# Nanobody mutations against a GCN5-related N-acetyltransferase

The target is a GCN5-related N-acetyltransferase from Sulfolobales.

Target sequence: MLIRKAEPKDIDSVADMFERMYTLNSEFDPLLQVHDEISERLKRSLVEDLKSEDSLVAVAEDGGKVIGAVRVRLERREYYIPEKMAVIEEIYVMPGYRREGVGEKLVDFVISELSKKGARSIMARFPAKNIIAESFYRKRGFREIHYEFIKRI

Starting nanobody, numbered sequentially rather than by an antibody scheme: QVQLQESGGGLVQPGGSLRLSCSASGSISGFREMGWYRQALGKQRELVANIYRNGRPFYIDSVKGRFTISRDNAKNMVYLQMNSLKPEDTAVYFCNAANAFYLSSDDEDDYWGQGTQVTVSS

Predicted complex (target, then binder):
Amino acid sequence: MLIRKAEPKDIDSVADMFERMYTLNSEFDPLLQVHDEISERLKRSLVEDLKSEDSLVAVAEDGGKVIGAVRVRLERREYYIPEKMAVIEEIYVMPGYRREGVGEKLVDFVISELSKKGARSIMARFPAKNIIAESFYRKRGFREIHYEFIKRI
Amino acid sequence: QVQLQESGGGLVQPGGSLRLSCSASGSISGFREMGWYRQALGKQRELVANIYRNGRPFYIDSVKGRFTISRDNAKNMVYLQMNSLKPEDTAVYFCNAANAFYLSSDDEDDYWGQGTQVTVSS
Repeated sequence: MLIRKAEPKDIDSVADMFERMYTLNSEFDPLLQVHDEISERLKRSLVEDLKSEDSLVAVAEDGGKVIGAVRVRLERREYYIPEKMAVIEEIYVMPGYRREGVGEKLVDFVISELSKKGARSIMARFPAKNIIAESFYRKRGFREIHYEFIKRI
Repeated sequence: QVQLQESGGGLVQPGGSLRLSCSASGSISGFREMGWYRQALGKQRELVANIYRNGRPFYIDSVKGRFTISRDNAKNMVYLQMNSLKPEDTAVYFCNAANAFYLSSDDEDDYWGQGTQVTVSS
């Protein structure tokens, strides 16, 4: 198994994985419903992000097949230091590989790549009710930094 | 803790149809991601279609418009209707049920059936 930066040939596979991630997330709240055009929007954003210094896309590959993916984007924080913070926006591992530490290896890879660029911290964003994602990140030394609450009006 | 059993495979001519069924030994209502995978001789297993608890399907591009996945939680069944079959669809088809979210979990395993052979003769 190989962890590497994504290449243009990976875009379709990565977009399919992230669509499935967002579809799973939609169960956590009615406001997380998946957009009808999600596939095309993901592919377009991935084409752009592969060219961007403000993002990192990585894949897990087994026997030439992409089996997991992660995307990190820099978020601007105008009133805090550091002003740019890396955020794990998407991560997905295919069924059949979820007990092999693939998610951990993807996170370790993006942390390593970001450290080479001088990053000292990284955030992860996930639905509040996703207790499995919470447990995964806490075991890896992540802790909460912000809460976002919602009220219907 | 759940056993999956596929049925409905067989030999069919190009352009033909088959309906695969996946029967679970227990409730499937808790599985967020269920689906069908296939493995052609000498190749790695690949996703064909997923069905989520909210009823939304996902299909790989090569089967869109030809295959339809559905889920009946009351009967603990998942179905794959395969129309306009092509020789490239020849494979062993596996049913999958995943408790785990898209990361990893020590306590939530994937469940796989034994597979059913689909052969599209040229």

All structures and binding effects here are computed predictions, not measurements.

## F58L/D110K

The binder's F58, in CDR2, lies against target D16, E19 and R20. Its D110, in CDR3, touches target P95 and hydrogen-bonds to the G96 backbone. How does F58L/D110K compare with the starting reference?

Prediction: The modelled interface deteriorates sharply. L58 no longer reaches target D16, and K110 abandons P95 and G96 for R99. Losing the ring and placing a positive charge beside an arginine may both contribute.

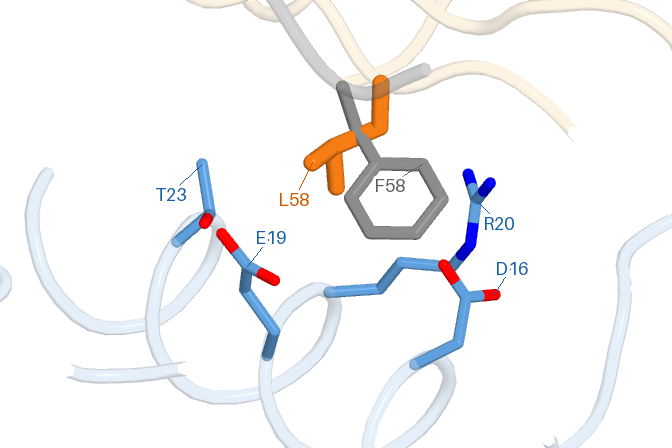
F58L beside target D16, E19, R20 and T23, with the old side chain gray, the new one orange and target residues blue. These views use one predicted model apiece and draw its polar contacts as dashes; the text follows the consensus of the predictions, so the two can differ.

## A100G/D107E

In CDR3, the backbone of A100 hydrogen-bonds to target R98, while D107 has no lasting partner. What does A100G/D107E do?

Prediction: Computed binding goes up, and this candidate becomes the reference. G100 only grazes target L24 and R98, as E107 does I132. These faint contacts do not explain the gain, and neither mutation can be credited alone.

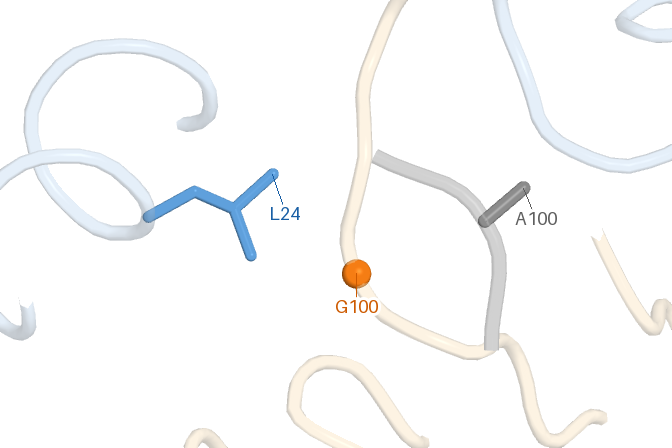
A100G near target L24, with the old binder superimposed on the new pose.

## F58M/D106T

Binder F58 spans target D16, E19 and R20, and D106 in CDR3 forms a salt bridge with target K139. How does F58M/D106T fare?

Prediction: Computed binding goes down, so the reference stands. M58 misses target D16, and neutral T106 merely brushes K139. The missing ring, the missing charge or both could be responsible.

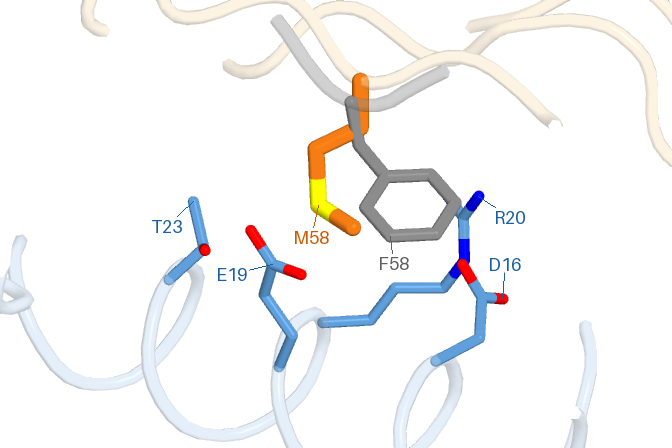
F58M with target D16, E19, R20 and T23.

## R53Y/G100V

R53 in CDR2 forms a salt bridge with target E27, and binder G100 sits lightly against target L24 and R98. What follows from R53Y/G100V?

Prediction: The modelled interface deteriorates greatly. The candidate cannot be placed reliably, so its contacts are unknown. Tyrosine gives up the charge that complements E27, and branched valine might crowd the loop, but both explanations are conjecture.

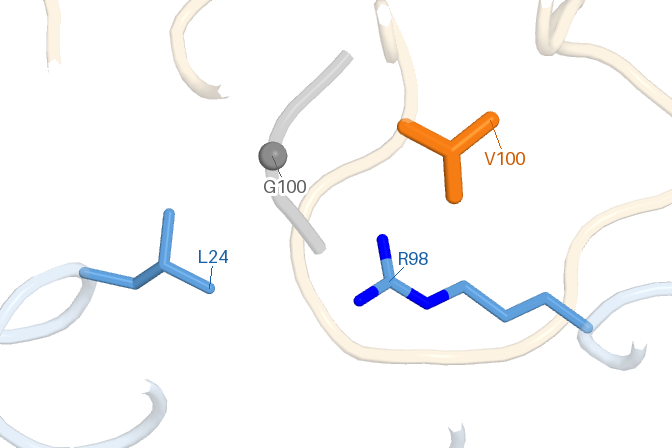
G100V near target L24 and R98, with the candidate superimposed on the reference pose.

## Y52W/F58Y

In CDR2, Y52 rests on target R20, T23 and L24, while F58 covers D16, E19 and R20 along the same helical stretch. What happens with Y52W/F58Y?

Prediction: Computed binding goes down steeply, and no dependable binding arrangement emerges. Both side chains grow and may be too large together, though there are no contacts to confirm this.

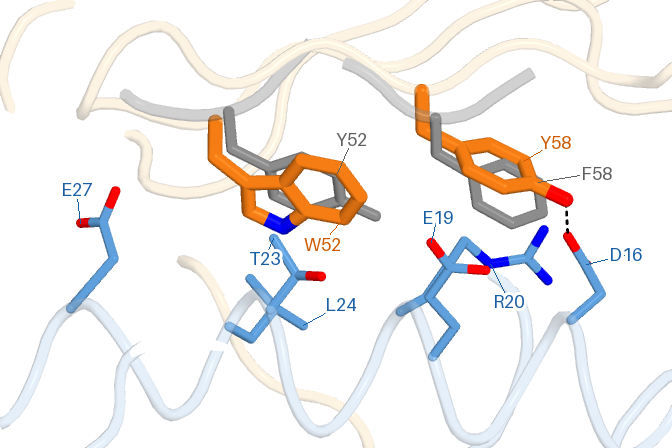
Y52W/F58Y with target D16, E19, R20, T23, L24 and E27.

## L103I

L103 in CDR3 occupies a hydrophobic patch made of target I91, A133 and F136. What is the effect of its isomer, in L103I?

Prediction: The modelled interface improves, and L103I is carried forward. I103 keeps those partners and adds target Y137, although binder Y102 loses target I91 and binder E108 loses its salt bridge to R98. Branching closer to the backbone probably suits the shape of this patch.

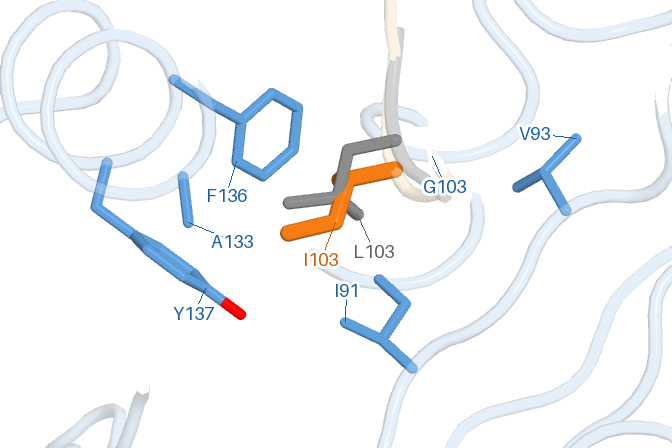
L103I among target I91, V93, G103, A133, F136 and Y137.

## Y52F/D110E

Binder Y52 contacts target R20, T23 and L24, while binder D110 meets target P95 and the G96 backbone. How does Y52F/D110E compare?

Prediction: Computed binding goes down. Both new residues keep the old partners, so the contacts offer no explanation. Even removing a hydroxyl and lengthening an acid by one carbon can, together, carry a predicted cost.

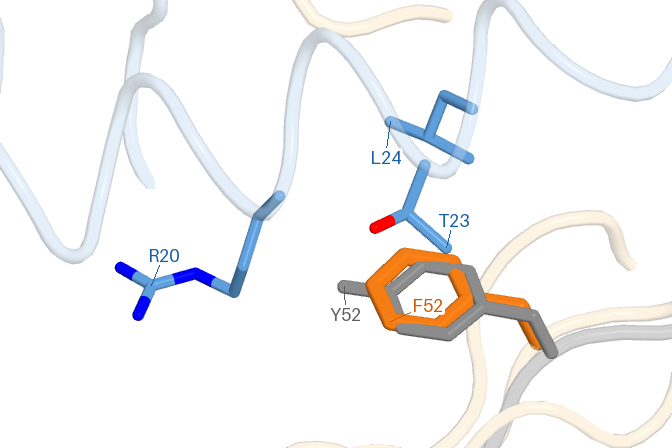
Y52F beside target R20, T23 and L24.

## S104A

The binder's S104, in CDR3, hydrogen-bonds to the target's E104 and touches F136. What comes of S104A?

Prediction: The modelled interface deteriorates. A104 still touches target F136, but the bond to E104 is gone. Since alanine is serine without its hydroxyl, that small donor probably earns its place beside the carboxylate.

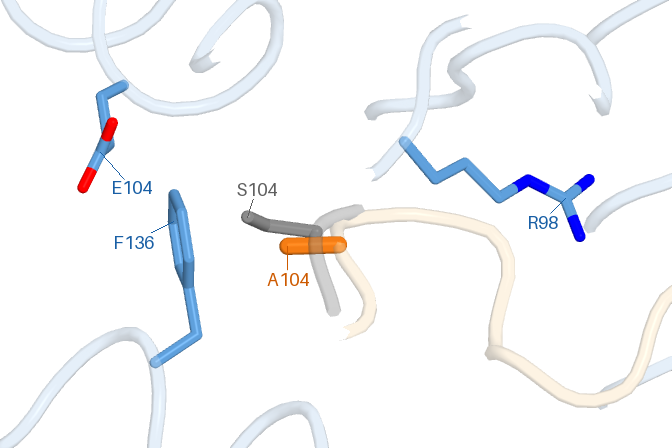
S104A with target R98, E104 and F136.

## Y52L/S105D

Binder Y52 lies across target R20, T23 and L24, and S105 in CDR3 shares a backbone hydrogen bond with target R98. Where does Y52L/S105D lead?

Prediction: With this pair, computed binding goes down. L52 loses target R20, while D105 trades the backbone bond for salt bridges to target K139 and R140. The new charge pairs apparently fail to repay the lost contacts.

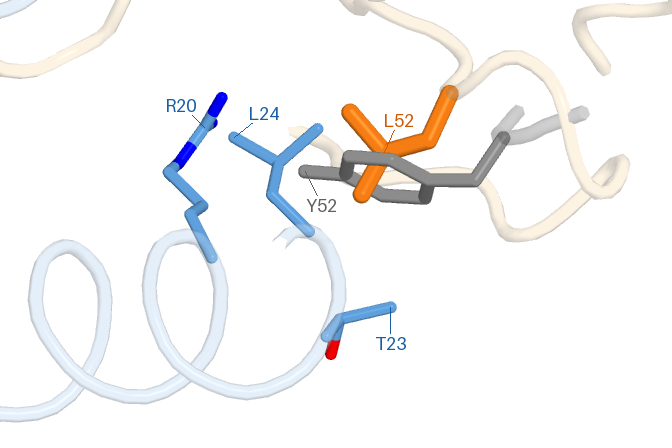
Y52L against target R20, T23 and L24.

## Y102H/S104K

Y102 in CDR3 nestles among target M21, L24, N25 and Y92, hydrogen-bonding to N25 and N130 and, backbone to backbone, to V93. Binder S104 bonds to target E104 and touches F136. What does Y102H/S104K yield?

Prediction: The modelled interface deteriorates markedly. H102 gains a bond to the target's I91 backbone but loses N25 and N130, while K104 forms a salt bridge with target E104. Histidine is probably too short to replace tyrosine's polar tip, though lysine's bulk may also matter.

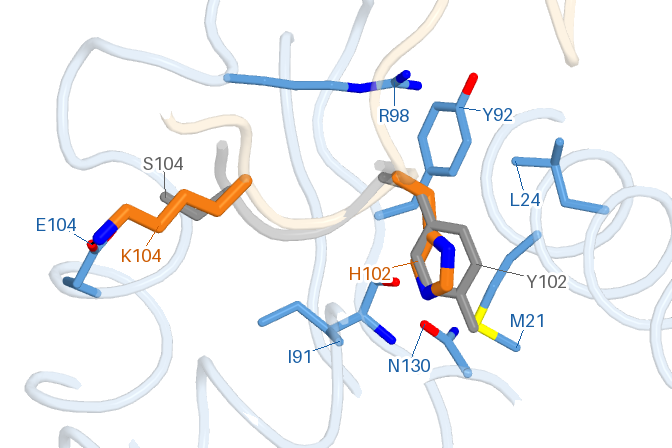
Y102H/S104K with target M21, L24, I91, Y92, R98, E104 and N130.

## F58M

In the reference, binder F58 still covers target D16, E19 and R20. What does F58M do by itself?

Prediction: Computed binding goes down sharply. M58 retains target E19 and R20 but loses D16, as leucine does. A broad, rigid ring seems to cover this helix better than an aliphatic chain. Whether tyrosine could serve is unresolved, because F58Y comes paired with Y52W.

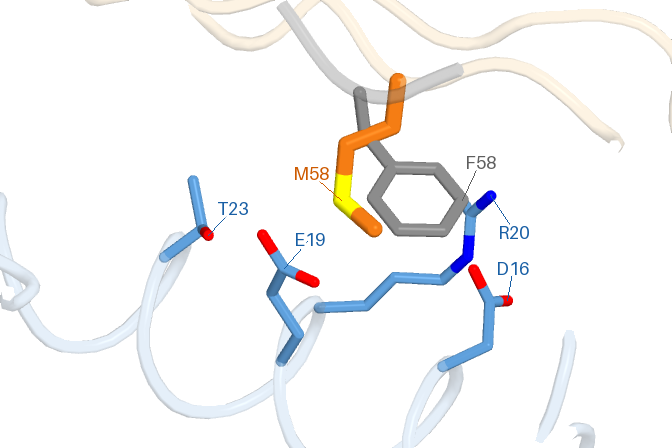
F58M alongside target D16, E19, R20 and T23.

## Y102F/D106Y

Binder Y102 hydrogen-bonds to target N25, N130 and V93, and binder D106 pairs with target K139. What results from Y102F/D106Y?

Prediction: The modelled interface deteriorates severely. F102 contacts only target I91 and Y92, with none of those hydrogen bonds, and Y106 leaves K139 for R99. The hydroxyl at 102 may hold the ring in place, but the broken salt bridge could share the blame.

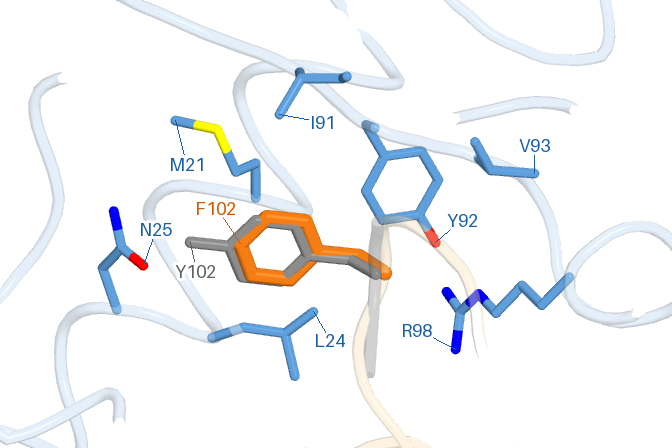
Y102F among target M21, L24, N25, I91, Y92, V93 and R98.

## R32G

R32 in CDR1 lies along target L24, E27 and F28, bonding to the L24 backbone and forming a salt bridge with E27. How does R32G fare?

Prediction: Computed binding goes down. G32 makes only glancing contact with target L24 and E27. Arginine likely contributes both reach and complementary charge, and glycine may also loosen the loop.

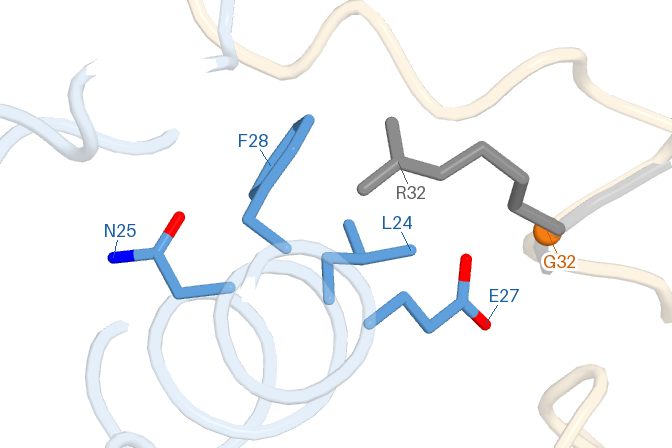
R32G near target L24, N25, E27 and F28.

## A98N/F101W

In CDR3, A98 touches target P95 and F101 leans on target I132. What is the effect of A98N/F101W?

Prediction: The modelled interface improves, and both mutations join the reference. Binder N98 keeps P95 and adds a hydrogen bond to the target's R98, while W101 stays on I132. An amide oxygen accepting a bond from arginine is a plausible cause, but the larger ring could help too.

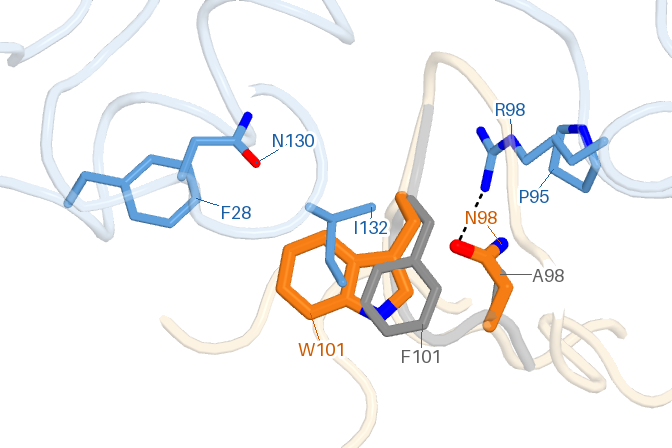
A98N/F101W with target F28, P95, R98, N130 and I132.

## Y102L

Binder Y102 sits among target M21, L24, N25 and Y92, bonded to N25, N130 and the V93 backbone. What happens with Y102L?

Prediction: Computed binding goes down by a wide margin. L102 keeps target M21, Y92 and the backbone bond but loses L24, N25 and N130. Histidine, phenylalanine and leucine all forfeit the asparagine bonds, suggesting that this site needs a hydroxyl at the end of a ring.

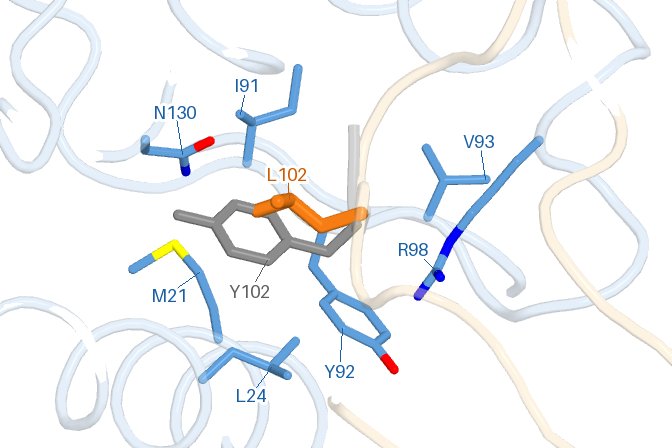
Y102L among target M21, L24, I91, Y92, V93, R98 and N130.

## A98N/A100G/F101W/L103I/D107E

The best design overall carries these mutations. Its computed binding is far above that of the start, and its interface is modelled with confidence.

Final sequence: QVQLQESGGGLVQPGGSLRLSCSASGSISGFREMGWYRQALGKQRELVANIYRNGRPFYIDSVKGRFTISRDNAKNMVYLQMNSLKPEDTAVYFCNANNGWYISSDEEDDYWGQGTQVTVSS

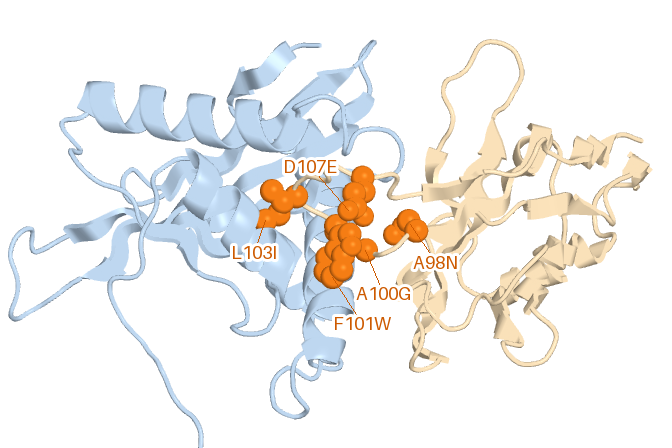
The final complex, with the target pale blue, the binder pale orange and side chains that differ from the start as orange spheres.

The predictions favor a CDR3 built around tyrosine at 102, bonded to target N25 and N130, isoleucine at 103 in the hydrophobic patch, and serine at 104 facing target E104. They also favor binder N98 with W101, and G100 with E107, though only as pairs. Binder S105, D106 and D110 seem worth keeping for their bonds to target R98, K139 and G96, but none is tested alone.

Outside CDR3, the predictions favor binder F58 and, less certainly, Y52 as aromatic cover for the helix around target R20, with arginine at 32 and probably 53 facing target E27. Binder E33, never varied, bonds to target Y92 and R98. The changes to avoid, on this modelled evidence, are replacing the rings at 58 or 102 with aliphatic chains, removing bonded hydroxyls, and trading established contacts for new salt bridges.